Researcher: An arginine on a loop of the target, adenylyl-sulfate kinase from Paenibacillaceae, meets two aspartates and an isoleucine of an 83-residue minibinder.

The target sequence is: MIQARTPLLRRDKEQLNEHTAAVIWLTGLPGAGKSTLAIELEHILHEQGIRTALLDGDVLRQGLNCDLGFTAEARAENIRRTAEAARLLANAGVVTICALISPYEADRQQAREIIGPIPFCEVYVDCDLDICESRDPKGMYRKARSGDIPDFTGVSAPYEVPAHPELRIATGHKDVKQSVDELLSGLSALQLIRNVRLDNVHH

The starting binder is: MSLVELVSRYDDAELEELARQVPPERLRRLVRRAMREPPQQARTLDGDGVAVFLVEDDDGRRYAVVMYVIDDQPALAGVIRLR

What surrounds that arginine?

Modeller: That is target Arg51. Beyond it, the binder's strands cover the target's Val59, Leu60, Leu64, Leu88 and Leu89, while a binder loop rests against the helix bearing Glu42 and His46. Every structure and binding change here is a computational prediction, not an observation.

Researcher: Taking the start as our working design, what happens to predicted affinity with the binder edits Gln41→Trp + Arg43→Leu?

Modeller: Predicted affinity falls sharply. Gln41 lies against target Val59 and Leu60 and hydrogen-bonds to the Leu64 backbone, while binder Arg43 forms a salt bridge with target Glu42. The edited binder cannot be placed reliably. Added bulk or lost charge could be responsible, but the two cannot be separated.

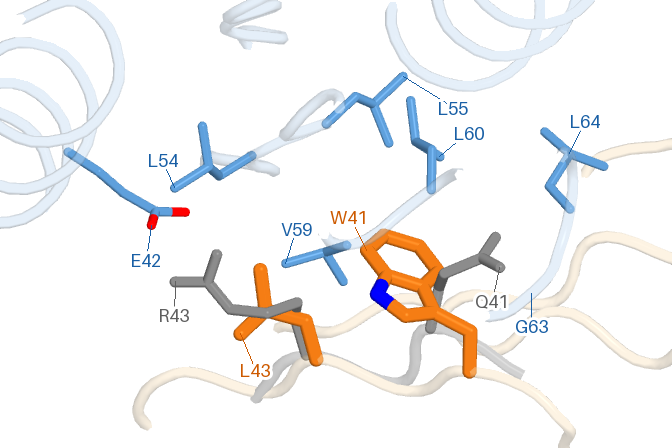
Gln41→Trp + Arg43→Leu near target Glu42, Leu54, Val59 and Leu60, with old side chains gray, new ones orange and target residues blue. Throughout, dashed lines are the polar contacts of just the one model drawn; only those that persist from model to model count as bonds in the text.

Researcher: Does Gln41→Leu + Arg62→Leu hurt binding?

Modeller: Yes, predicted binding suffers badly, and no dependable bound arrangement emerges. Leucine side chains can reproduce neither Gln41's hydrogen bond nor Arg62's salt bridge to target Asp67, so either edit might contribute.

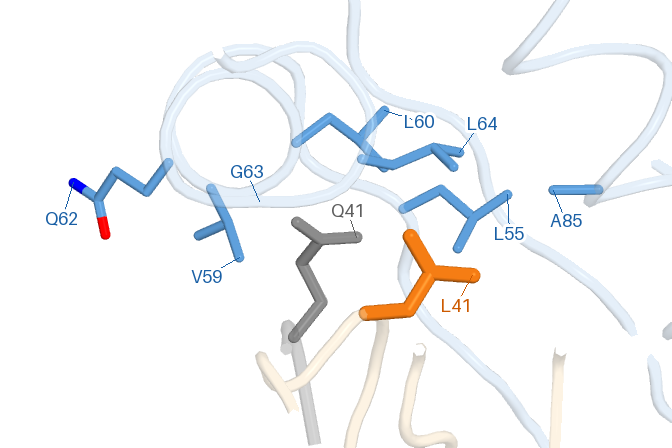
Gln41→Leu near target Val59, Leu60, Gly63 and Leu64.

Researcher: Does Leu18→Arg + Met67→Leu reduce affinity for the target?

Modeller: No, it raises predicted affinity, and both edits enter the working design. Neither original residue has a steady target contact. Arg18, on the second helix, now sits near target Lys13, a like charge, and Leu67 on the third strand just grazes target Leu89. Those contacts hardly explain the gain. Elsewhere, binder Leu45 picks up target His43 and binder Val50 picks up target Ala53, so the pair may improve the fit indirectly.

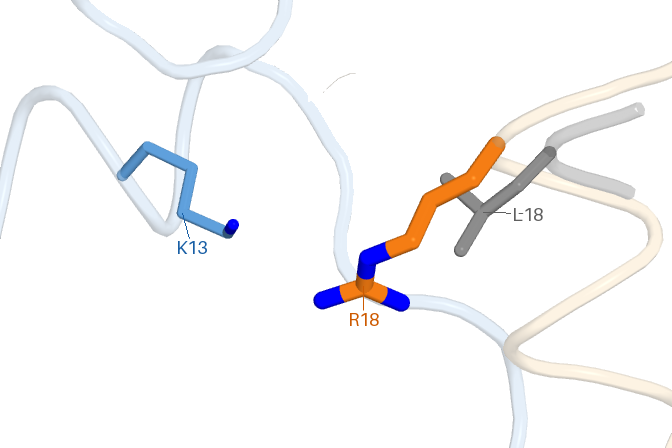
Leu18→Arg near target Lys13.

Researcher: How does Arg81→Phe in the binder affect the thermodynamic favourability of binding?

Modeller: It is predicted to go up, and the edit is kept. Both residues hydrogen-bond from the fourth strand's backbone to target Arg80, so that contact explains nothing. A few contacts elsewhere disappear, including a close approach of binder Arg20 to target Arg87. Shedding positive charge near this arginine-rich target helix may help.

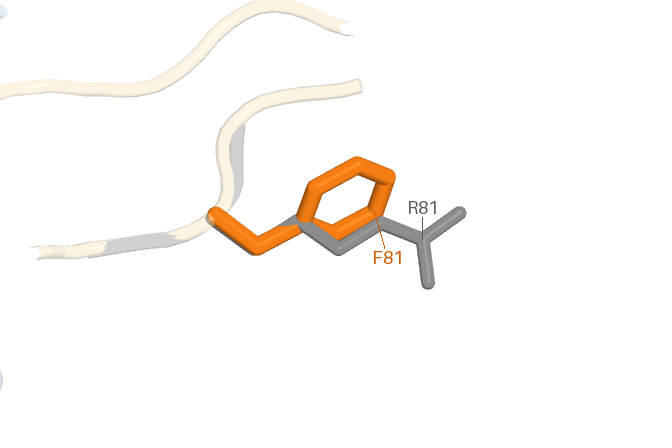
Binder Arg81→Phe, with no target residue near enough to draw.

Researcher: Relative to the working design, would Gln41→Arg be expected to raise or lower binding?

Modeller: Lower it, most likely, and by a lot. Glutamine fits against target Val59 and Leu60, but with arginine the binder's placement is uncertain. I infer that this largely nonpolar patch accommodates a charge poorly.

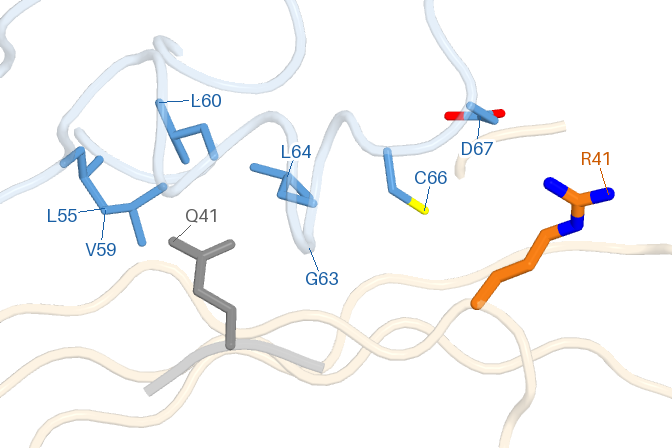
Gln41→Arg, with the variant laid onto the earlier pose, near target Val59, Leu60, Leu64 and Asp67.

Researcher: Describe the change in predicted affinity from Ile80→Asn.

Modeller: It falls steeply. Ile80, on the fourth strand, nestles against Glu84, Ala85 and Leu88 of a target helix. Asparagine keeps no steady contact, and the binder sits differently. A polar amide is probably a poor substitute for hydrocarbon on that surface.

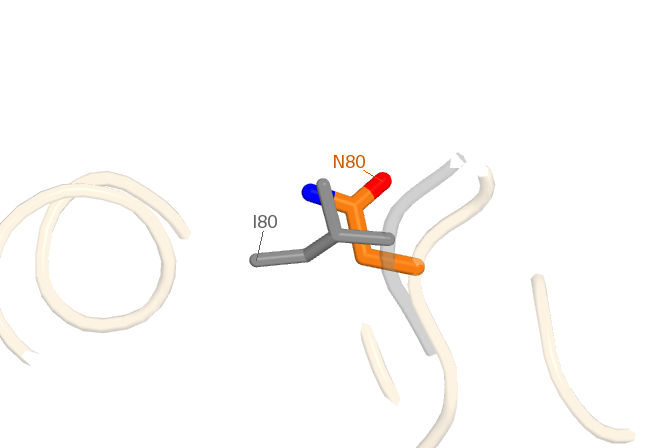
Ile80→Asn, with the old binder laid onto the new pose and no target residue near enough to draw.

Researcher: Is binding hurt by Asp11→Thr + Gln41→Met?

Modeller: No, the pair helps predicted binding, and both edits are carried forward. Met41, on the first strand, gives up glutamine's hydrogen bond but packs against target Gly63 and Leu64 as well as Val59 and Leu60. Binder Ala13 and Glu14 also gain contact with target Pro7, and binder Gln40 hydrogen-bonds to the target's Gln62 backbone. Loop position 11 has no steady contact before or after, which makes methionine a plausible contributor, although no design isolates it.

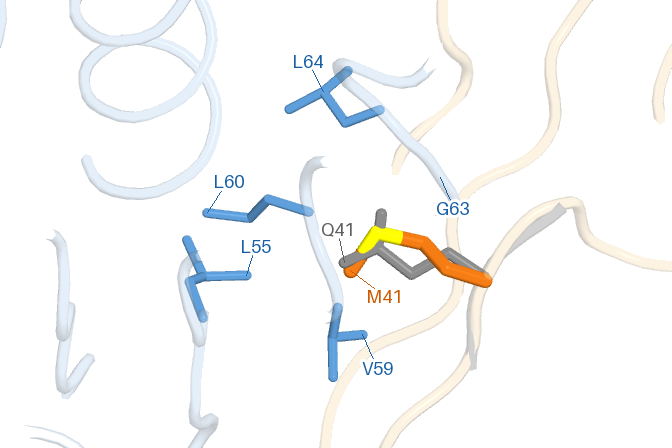
Gln41→Met near target Leu55, Val59, Leu60, Gly63 and Leu64.

Researcher: Does Leu45→Ala reduce affinity?

Modeller: Yes, computed affinity drops greatly. Leu45 reaches from a binder loop across target Glu42, His43 and His46. With alanine there is no trustworthy pose, presumably because a methyl group cannot span that helix surface.

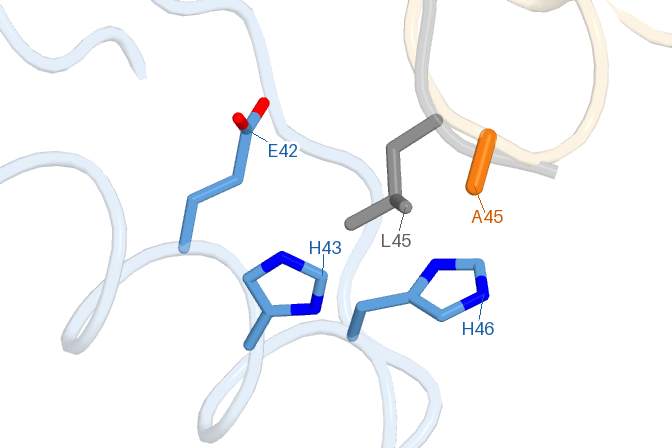
Leu45→Ala near target Glu42, His43 and His46.

Researcher: What does Ile70→Asn + Leu82→Phe do to the favourability of binding?

Modeller: It goes far down in the prediction. Ile70 leans on target Arg51, and Leu82 on target Arg81. After the edits the binder relocates, with Asn70 only brushing target Asp58, Ile101 and Met140, and Phe82 lacking a steady partner. Arginine's hydrocarbon stem offers a packing surface, and either edit might spoil such a fit.

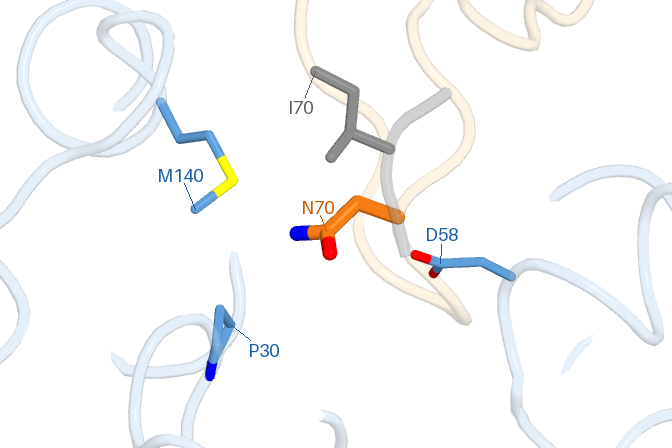
Ile70→Asn, with the old binder laid onto the new pose, near target Pro30, Asp58 and Met140.

Researcher: Against the working design, would Leu82→Gln alone raise or lower binding?

Modeller: It is expected to lower it greatly. Leucine's contact with target Arg81 is lost, glutamine finds no lasting replacement, and the pose changes. Together with the phenylalanine design, this suggests that the end of the fourth strand prefers a medium-sized aliphatic side chain.

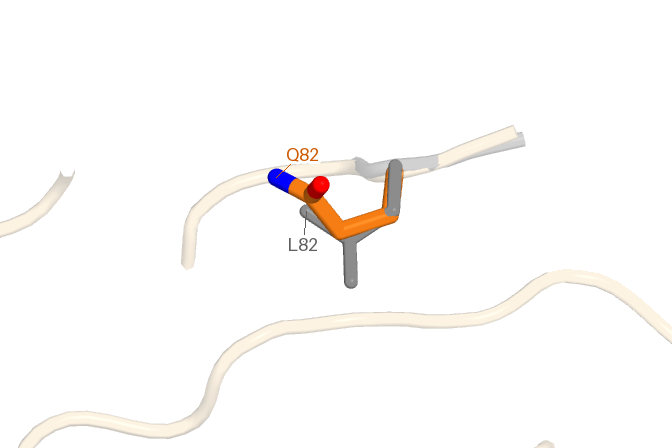
Leu82→Gln, with the old binder laid onto the new pose and no target residue within drawing range.

Researcher: How does predicted affinity change with Asp48→Leu?

Modeller: It falls a long way. This loop aspartate touches target His46 and forms a salt bridge with Arg51. Leucine instead meets target Lys138 in another pose. The charge pairing seems to matter more here than extra nonpolar surface.

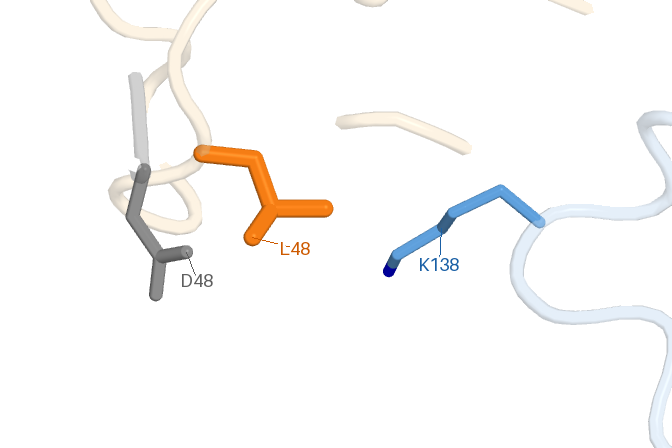
Asp48→Leu, with the old binder laid onto the new pose, near target Lys138.

Researcher: Does Val66→Ser hurt binding?

Modeller: Yes, modelled binding is much weaker. Val66, on the third strand, sits against target Leu88 and Leu89. Serine holds no steady contact and the binder shifts, probably because a small polar side chain cannot cover those leucines.

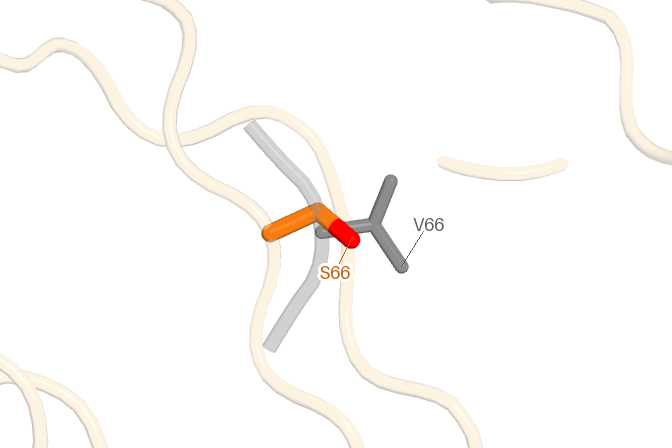
Val66→Ser, with the old binder laid onto the new pose and no target residue close enough to show.

Researcher: Is affinity reduced by Met41→Thr?

Modeller: Yes, predicted affinity is heavily reduced. Methionine's packing across target Val59, Leu60, Gly63 and Leu64 shrinks to a faint touch on Gly63, and binder Gln40 loses its hydrogen bond. Gains elsewhere, including a salt bridge from binder Arg62 to target Asp67, do not compensate. Threonine appears too short to fill the patch.

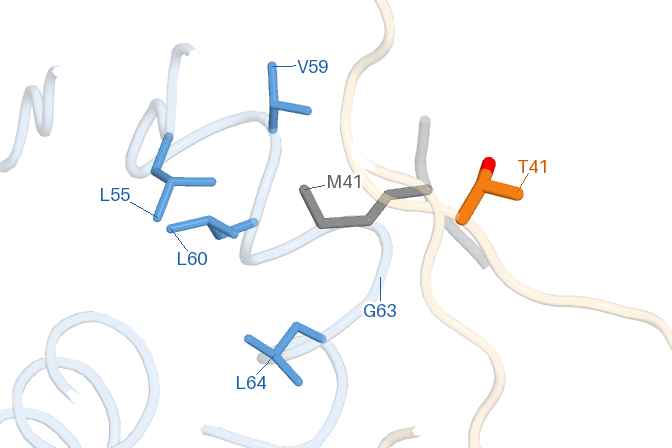
Met41→Thr near target Val59, Leu60, Gly63 and Leu64.

Researcher: How is the favourability of binding affected by Leu45→Ala + Gly49→His?

Modeller: It is computed to go down sharply. The binder adopts another pose, where Ala45 has none of leucine's helix contacts. Loop position 49, which as glycine skims target Thr52 and Ala53, now meets target Gln62. Leu45→Ala is already very damaging alone, so histidine offers no rescue, though its own effect is unclear.

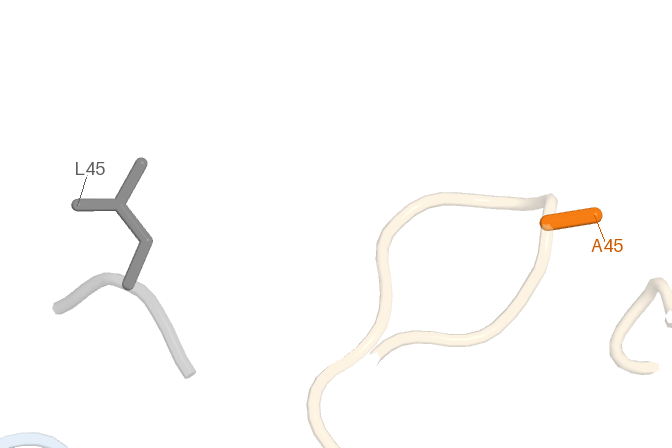
Leu45→Ala, with the old binder laid onto the new pose and no target residue near enough to draw.

Researcher: Would Asp71→Tyr be expected to raise or lower binding relative to the working design?

Modeller: Lower it substantially, the prediction says. This loop aspartate makes the other salt bridge to target Arg51. Tyrosine, in a different pose, lies against target Pro30, Gly31, Pro137 and Met140, with a backbone hydrogen bond to Asp58. Those contacts apparently cannot make up for leaving the original arrangement.

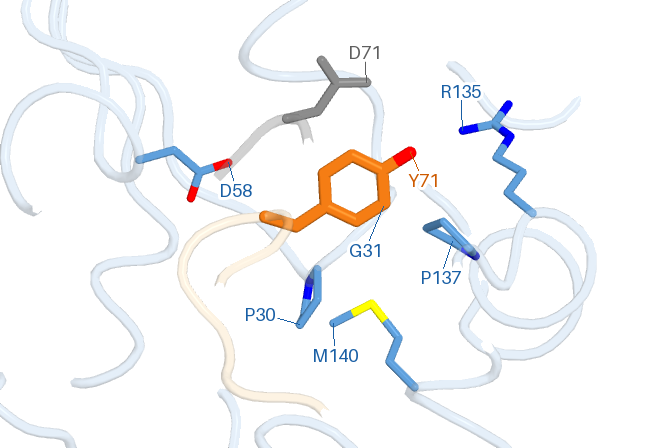
Asp71→Tyr, with the old binder laid onto the new pose, near target Pro30, Gly31, Asp58, Pro137 and Met140.

Researcher: Which design is best overall?

Modeller: The one carrying Asp11→Thr + Leu18→Arg + Gln41→Met + Met67→Leu + Arg81→Phe. It is predicted to bind far better than the start, with a confidently modelled interface.

Its sequence is: MSLVELVSRYTDAELEERARQVPPERLRRLVRRAMREPPQMARTLDGDGVAVFLVEDDDGRRYAVVLYVIDDQPALAGVIFLR

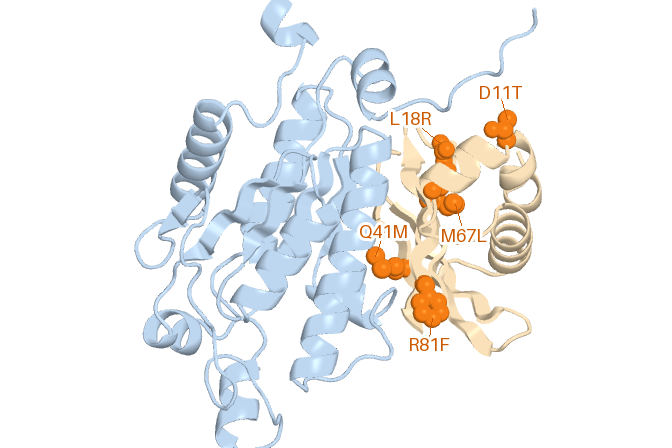
The whole final complex, with the target pale blue, the binder pale orange and side chains that differ from the start as orange spheres.

Researcher: What does this target want from a binder?

Modeller: The predictions favour nonpolar side chains of the appropriate reach: binder Val66 and Ile80 on the target helix carrying Leu88, Leu82 against target Arg81, and Leu45 across target Glu42, His43 and His46. At binder position 41 they favour something long, flexible and uncharged. Methionine features in the best design and glutamine is tolerated, whereas arginine and threonine fare badly, as do tryptophan and leucine in paired edits.

They also favour acidic residues at binder positions 48 and 71 to meet target Arg51, with Ile70 alongside, though its role is not isolated. At binder position 81, phenylalanine is preferred to arginine. The predictions argue against shrinking the packing residues, making them polar, or trading either aspartate for an uncharged, bulkier side chain.